# Fitting a nanobody to an acidic patch on a carrier domain

An acidic protein surface poses an awkward problem. Its carboxylates are comfortable in water, so a binder that covers them has to offer something in return, while also fitting the nonpolar groups and exposed backbone between them. Our target, a carrier domain-containing protein from Actinomycetes, presents this mixture across its helices and loops.

Every structure here is computed, and every verdict on binding comes from a prediction rather than a measurement.

The target: MTTNDVLRALTPLISAHARHLPATASSALTADTRLEQDLRMDSMAIVHVLEDIEDTFGFAIPDERLAGVYTVGDLVDIVRSTSEAPERVA

The starting nanobody: QVQLVESGGGLVRTGGSLRLSCAASGSTVSKQPRKWYRQAPGLQREWIATIFSDGRTMYASSVEGRFTGSRENEETVYLYLNNLEPEDTAVYYCEVYDSNEKLNYWGQGTQVTVSS

Predicted starting complex, target first:
Amino acid sequence: MTTNDVLRALTPLISAHARHLPATASSALTADTRLEQDLRMDSMAIVHVLEDIEDTFGFAIPDERLAGVYTVGDLVDIVRSTSEAPERVA
Amino acid sequence: QVQLVESGGGLVRTGGSLRLSCAASGSTVSKQPRKWYRQAPGLQREWIATIFSDGRTMYASSVEGRFTGSRENEETVYLYLNNLEPEDTAVYYCEVYDSNEKLNYWGQGTQVTVSS
Repeated sequence: MTTNDVLRALTPLISAHARHLPATASSALTADTRLEQDLRMDSMAIVHVLEDIEDTFGFAIPDERLAGVYTVGDLVDIVRSTSEAPERVA
Repeated sequence: QVQLVESGGGLVRTGGSLRLSCAASGSTVSKQPRKWYRQAPGLQREWIATIFSDGRTMYASSVEGRFTGSRENEETVYLYLNNLEPEDTAVYYCEVYDSNEKLNYWGQGTQVTVSS
């Protein structure tokens, strides 16, 4: 899966919890967009986005990835790495 | 709980096509994406496609343009494999995540063998 595919899928999830969206002609967030500084998301909003990601993409986000979430690009990386990593048989 | 069954694998020549299916039973995972992976001998299992609950699809770059996923209903998805190459030889698995149990479920796999 490409970064752009993931960005398109994440945009509505992130936008649902952002207090501020960039005033642009496009609705596109970029990988460099900062969740707290640019979108005014507090820690609870970020947790809700992470929960929405788990529900939408159908995986559990590893706990060690939660501490490094600062930008939209970090969320993209979580989706790509978690979706593409092999899982053990349940 | 959740059981997944893949089918439709077989032996085909290079350039051939197959349709794989994955059927879920005994489960309430209908709102979850269905994912396809493959594993060639000696390699790690590779993600190849996700079929979301709303029917949207995403593909690994290695198969995009050749493979097409579709959802028939809440229980059954298909993966159409076109223009197959020997490098596509693998066991193909489907997977679903049950968010209530926090568990991933896998089918037994279906073998795809592409001869030159």

Residues are numbered sequentially along each chain, not by an antibody scheme. Each step makes substitutions in the baseline, the best binder so far.

## Step 1: p.Phe52Met + p.Tyr97Arg + p.Asn104Arg

The binder's Phe52, in CDR2, rests on target Thr56 and Phe57. In CDR3, Tyr97 covers target Gly58, Phe59 and Ala60, while Asn104 grazes target Glu87 and Ala90.

Versus the baseline, this variant is probably a far weaker binder. It has no reliable modelled placement. Added positive charge may not make up for removing two aromatic rings.

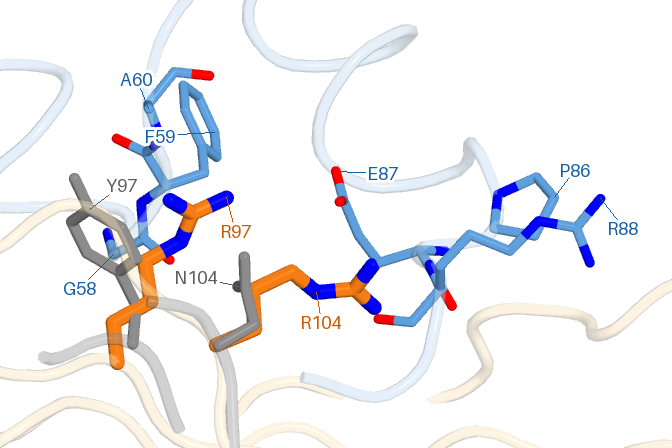
p.Tyr97Arg and p.Asn104Arg overlaid on the earlier pose near target Gly58–Ala60 and Pro86–Arg88, with old side chains gray, new ones orange and target residues blue. In every panel, a dashed line is a polar contact in that particular model; the description keeps to bonds found in a majority of the models.

## Step 2: p.Tyr97Asn + p.Ser99Asn

Binder Tyr97 lies along the target's Gly58–Ala60 loop, and its CDR3 neighbour Ser99 just reaches target Asp55.

This form is predicted to grip much less tightly, and its position is uncertain. A small amide is plausibly a poor stand-in for the ring at 97.

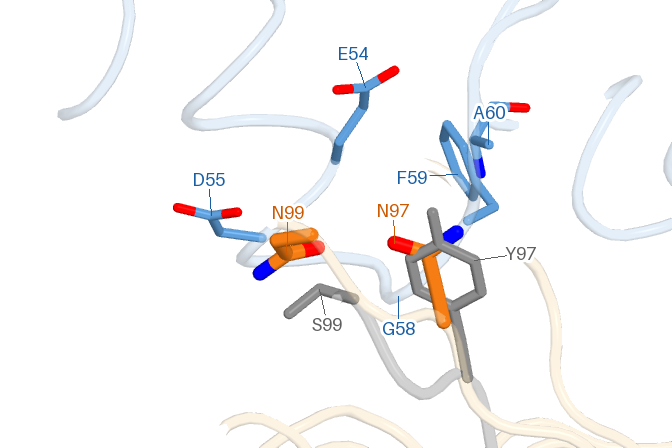
p.Tyr97Asn and p.Ser99Asn beside target Glu54, Asp55 and Gly58–Ala60.

## Step 3: p.Arg56Asn + p.Met58Leu

In CDR2, binder Arg56 brushes target Ala9 and Thr56, and Met58 nestles against target Met1, Asp5 and Phe57.

The predicted hold loosens sharply, leaving no trustworthy pose. Branched leucine may fit less easily than flexible methionine, though the lost arginine could also matter.

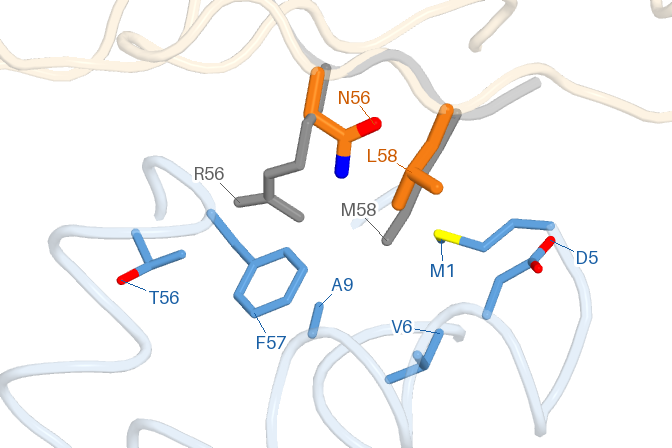
p.Arg56Asn and p.Met58Leu near target Met1, Asp5, Ala9, Thr56 and Phe57.

## Step 4: p.Tyr97Phe + p.Ser99His

The binder's Tyr97 sits on target Gly58–Ala60, and Ser99 is at the fringe of target Asp55.

Versus the baseline, this variant is probably the stronger binder, and both substitutions carry forward. Phe97 covers the same loop without the hydroxyl. His99 leans on target Glu54 and hydrogen-bonds to its backbone. Retaining a ring while extending a polar side chain may explain the gain, but neither change is tested alone.

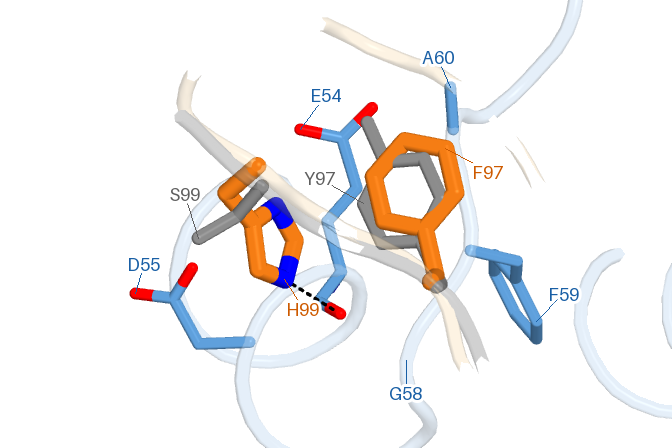
p.Tyr97Phe and p.Ser99His with target Glu54, Asp55 and Gly58–Ala60.

## Step 5: p.Phe52Leu + p.Lys102Arg

Binder Phe52 contacts target Thr56 and Phe57, whereas Lys102, in CDR3, has no lasting partner.

This form is expected to grip far less tightly. Leu52 retains only target Phe57, and Arg102 merely skims target Glu54 and Ala60. The binder's Tyr37 and Trp106 also lose target Pro86, so the cost may lie in a wider loss of packing.

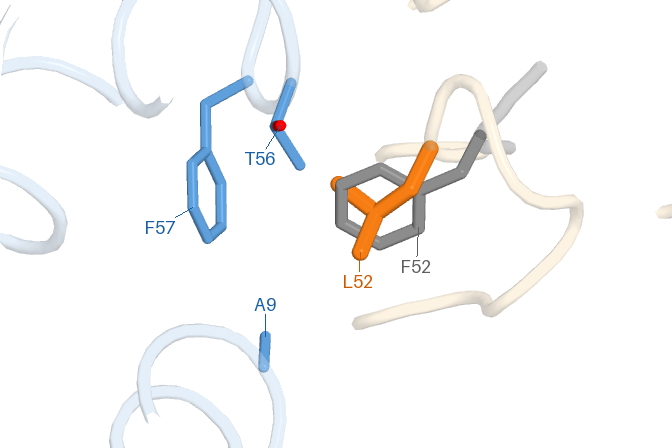
p.Phe52Leu beside target Ala9, Thr56 and Phe57.

## Step 6: p.Pro33Trp + p.Tyr59Phe

The binder's Pro33, in CDR1, fits against target Phe57 and Gly58. Tyr59, in CDR2, lightly touches target Met1.

The computed hold loosens greatly, and no dependable complex emerges. Tryptophan may be too bulky for a spot so near the target's backbone.

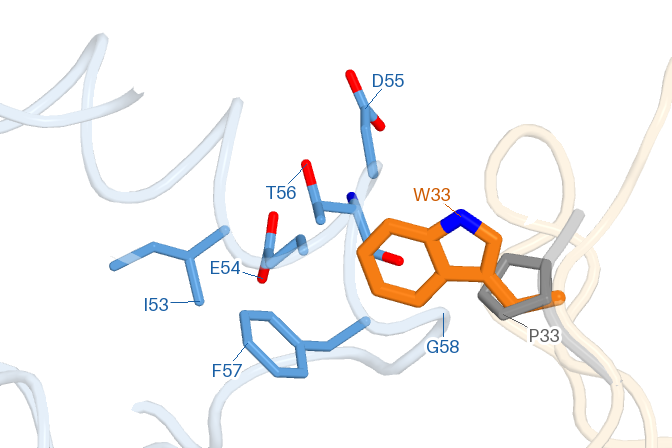
p.Pro33Trp overlaid on the earlier pose beside target Ile53–Gly58.

## Step 7: p.Phe52Leu + p.Phe97Tyr

Binder Phe52 meets target Thr56 and Phe57, and Phe97 spans target Gly58–Ala60.

Versus the baseline, this variant is probably much weaker. Leu52 keeps only target Thr56, and Tyr97 loses target Ala60. The framework trades contacts: Gln44 gains target Pro86, for example, while Tyr37 loses both that residue and its hydrogen bond to target Ser83. The restored hydroxyl may disturb the fit, but it is not isolated.

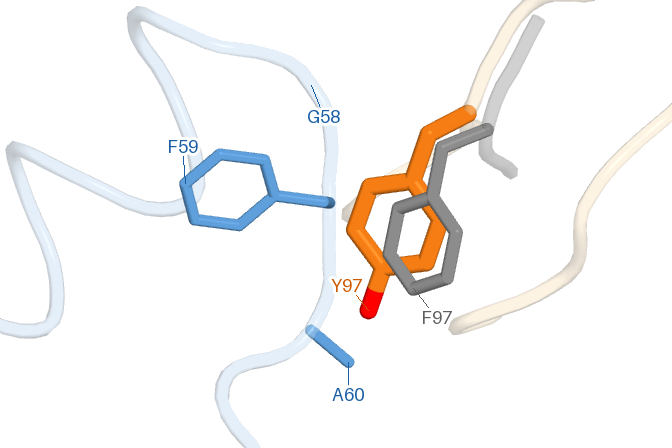
p.Phe97Tyr against target Gly58, Phe59 and Ala60.

## Step 8: p.Val29Ile + p.Pro33Thr + p.Arg56Phe

Binder Pro33 touches target Phe57 and Gly58. Neither Val29, also in CDR1, nor Arg56 makes a persistent contact in this baseline.

This form is predicted to grip far less tightly. With no credible pose, there are no contacts to show which substitution is responsible.

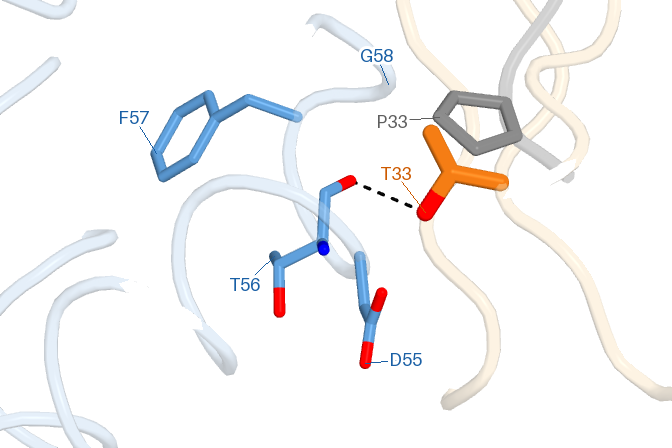
p.Pro33Thr beside target Asp55–Gly58.

## Step 9: p.Met58Ile + p.Asn104Arg

The binder's Met58 now lies against target Met1 and Asp5, and Asn104 grazes target Glu87.

The expected hold loosens markedly, and the binder's placement is unresolved. Isoleucine's branching could be awkward, or Arg104 could sit badly near target Arg88.

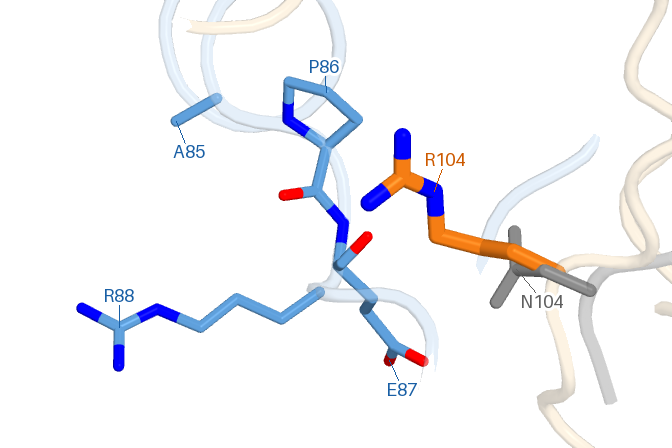
p.Asn104Arg overlaid on the earlier pose near target Ala85–Arg88.

## Step 10: p.Pro33Arg + p.Met58Phe + p.Glu95Thr

Binder Pro33 abuts target Phe57 and Gly58, Met58 meets target Met1 and Asp5, and Glu95, in CDR3, brushes target Gly58.

Versus the baseline, this variant is probably far weaker, with no convincing docked structure. Making the binder more positive is not enough here, perhaps because the larger side chains at 33 and 58 crowd the interface.

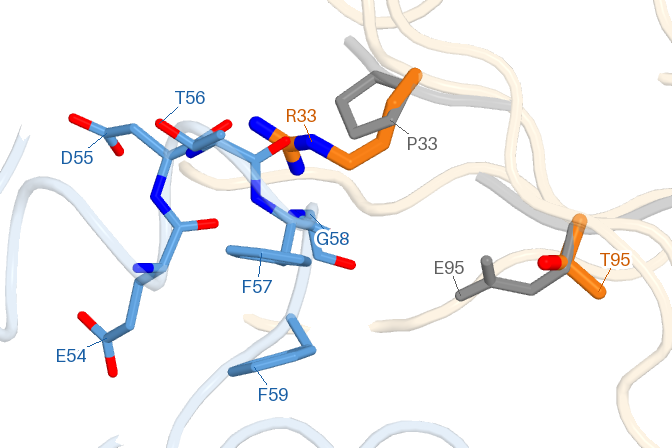
p.Pro33Arg and p.Glu95Thr overlaid on the earlier pose near target Glu54–Phe59.

## Step 11: p.Phe52Asp + p.Met58Phe + p.Phe97Tyr

All three binder residues make packing contacts: Phe52 with target Thr56 and Phe57, Met58 with target Met1 and Asp5, and Phe97 with target Gly58–Ala60.

This form is computed to grip much less tightly and finds no reliable orientation. One likely cost is burying aspartate's charge where a nonpolar ring used to sit.

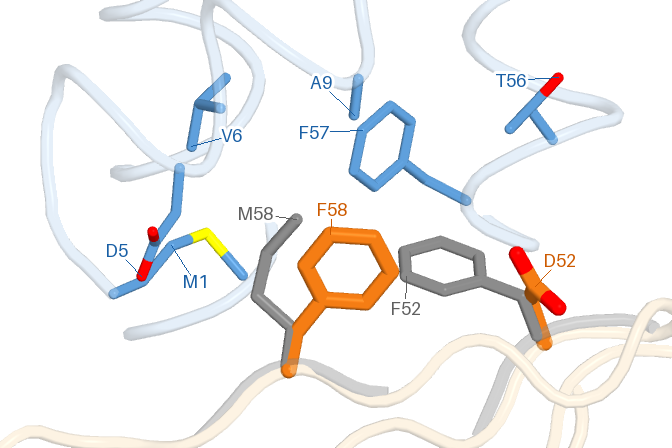
p.Phe52Asp and p.Met58Phe overlaid on the earlier pose near target Met1, Asp5, Thr56 and Phe57.

## Step 12: p.Gln32Glu + p.Pro33Ala + p.Phe97Leu

In CDR1, binder Gln32 skims target Asp55 and Gly58. Pro33 and Phe97 together cover target Phe57–Ala60.

The predicted hold loosens, and the binder adopts a different pose. Ala33 now meets target Asp55, Leu97 meets target Glu54, and Glu32 has no steady partner. Smaller side chains may anchor the loop poorly, while the added acid could be repelled.

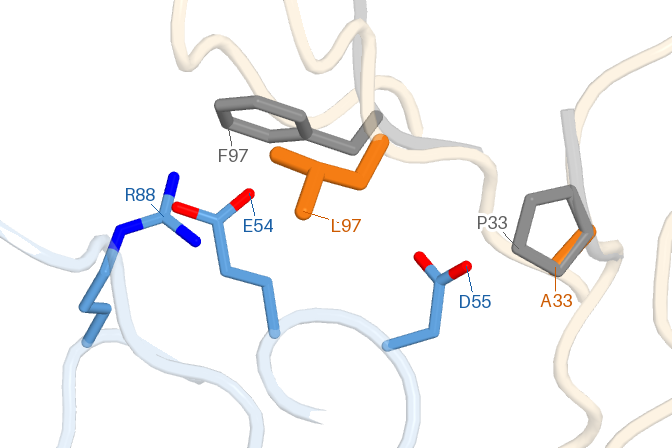
p.Pro33Ala and p.Phe97Leu near target Glu54, Asp55 and Arg88, with the old binder overlaid on the new pose.

## Step 13: p.Phe52Leu + p.Arg56Phe

Binder Phe52 rests on target Thr56 and Phe57, while Arg56 holds nothing consistently.

Versus the baseline, this variant is probably the stronger binder, and it becomes the new baseline. Leu52 keeps target Thr56, and Phe56 settles against target Asp5 and Arg8. Elsewhere, binder Trp47 gains target Glu84, His99 gains target Asp55, and Tyr59 forms a backbone hydrogen bond with target Met1. Tyr37 and Trp106 lose contacts near the target's tail.

Both substitutions appeared earlier in losing combinations. They may work as a pair, with the new ring at 56 compensating for the one removed at 52.

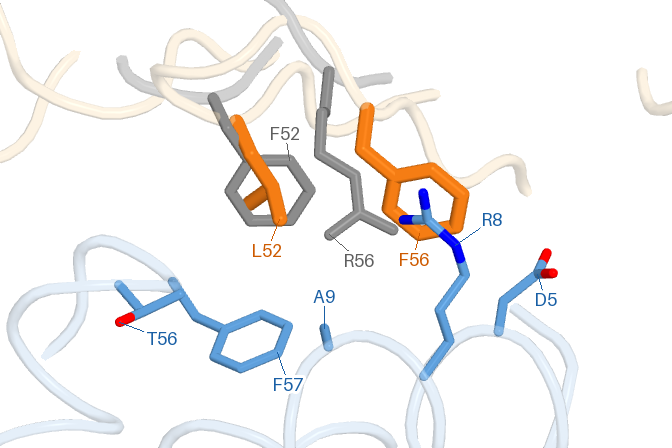
p.Phe52Leu and p.Arg56Phe with target Asp5, Arg8, Ala9, Thr56 and Phe57.

## Step 14: p.Pro33Lys + p.Phe56Ser

Binder Pro33 now touches target Thr56–Gly58, and Phe56 lies against target Asp5 and Arg8.

This form is expected to grip far less tightly, and its pose is in doubt. Lysine may be too long at 33, and serine probably cannot replace the ring's broad contact.

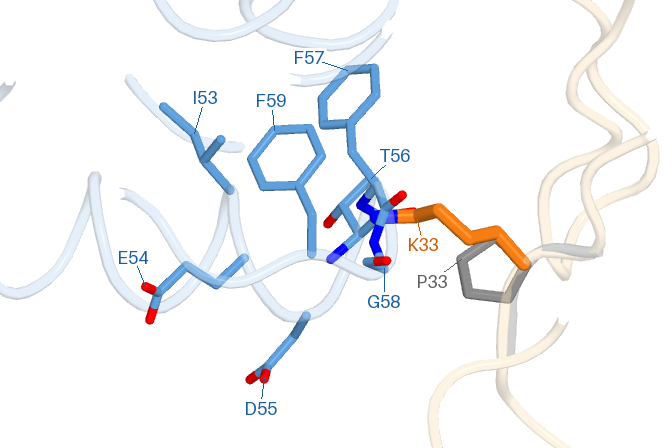
p.Pro33Lys overlaid on the earlier pose beside target Ile53–Phe59.

## Step 15: p.Pro33Thr + p.Asp98Val + p.Lys102Arg

The binder's Pro33 sits against target Thr56–Gly58. In CDR3, Asp98 has no regular partner, and Lys102 only just reaches target Glu54.

The predicted hold tightens, and all three substitutions carry forward. Thr33 hydrogen-bonds to the backbone of target Thr56 while still touching target Phe57. Arg102 forms a salt bridge with target Glu54, and His99 switches a hydrogen bond from target Asp55 to Glu54. Val98 stays out of contact, though removing an acid may ease repulsion.

Thr33 and Arg102 each featured in an earlier loss, so their value seems to depend on the surrounding residues.

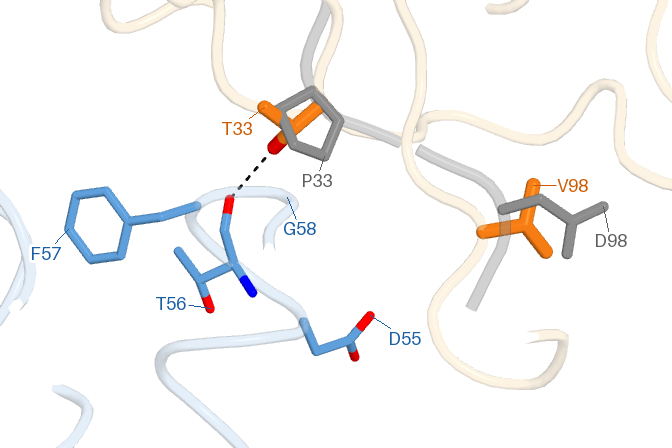
p.Pro33Thr and p.Asp98Val near target Asp55–Gly58.

## Step 16: p.Met58Ile + p.Tyr59Val

Binder Met58 contacts target Met1, Asp5 and Phe57, and Tyr59 shares a backbone hydrogen bond with target Met1.

Versus the baseline, this variant is probably far weaker. Val59 preserves the backbone bond, but Ile58 loses target Phe57, and binder Lys35 loses its packing against target Gly58. Binder Glu64 no longer sits close to the like-charged target Asp5, yet that does not rescue it. Methionine's reach may be what is missing.

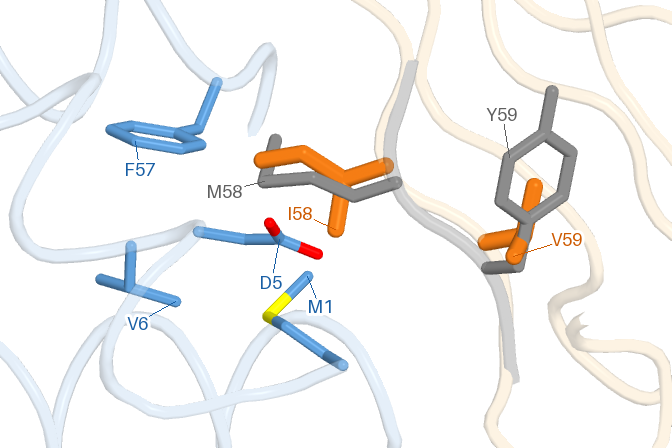
p.Met58Ile and p.Tyr59Val beside target Met1, Asp5, Val6 and Phe57.

## What this target wants

The best design comes from step 15. It combines p.Pro33Thr + p.Phe52Leu + p.Arg56Phe + p.Tyr97Phe + p.Asp98Val + p.Ser99His + p.Lys102Arg, and is predicted to bind far better than the start, with a confidently modelled interface.

Its sequence: QVQLVESGGGLVRTGGSLRLSCAASGSTVSKQTRKWYRQAPGLQREWIATILSDGFTMYASSVEGRFTGSRENEETVYLYLNNLEPEDTAVYYCEVFVHNERLNYWGQGTQVTVSS

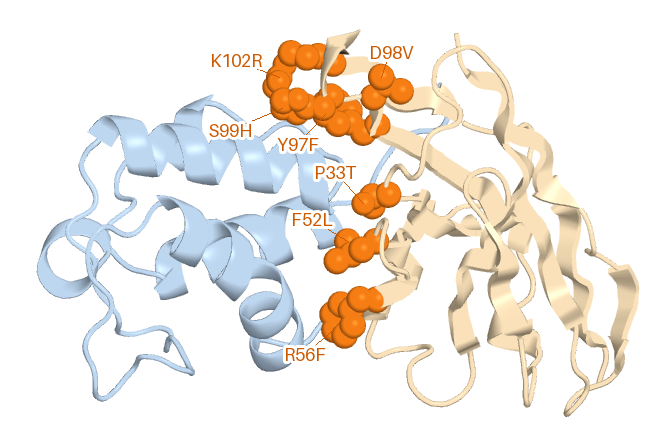
The final complex, with the target pale blue, the binder pale orange and side chains that differ from the start as orange spheres.

The predictions favor a close fit around target Thr56–Ala60. On the binder, that means compact Thr33 and the unchanged Lys35 bonding to exposed backbone, with Phe97 covering the loop. In CDR2, they favor Leu52 paired with Phe56, plus flexible Met58 reaching target Met1, Asp5 and Phe57. Target Glu54 suits polar and positive partners, here His99 and Arg102. The framework completes the interface, with Gln44, Arg45 and Trp47 meeting the target's C-terminal stretch.

The predictions disfavor long or bulky residues at binder position 33, an acid at 52, non-aromatic residues at 97, arginine at 104 and every tested replacement of Met58. These lessons all come from combined substitutions, so they are best read as guides to side chains that work together.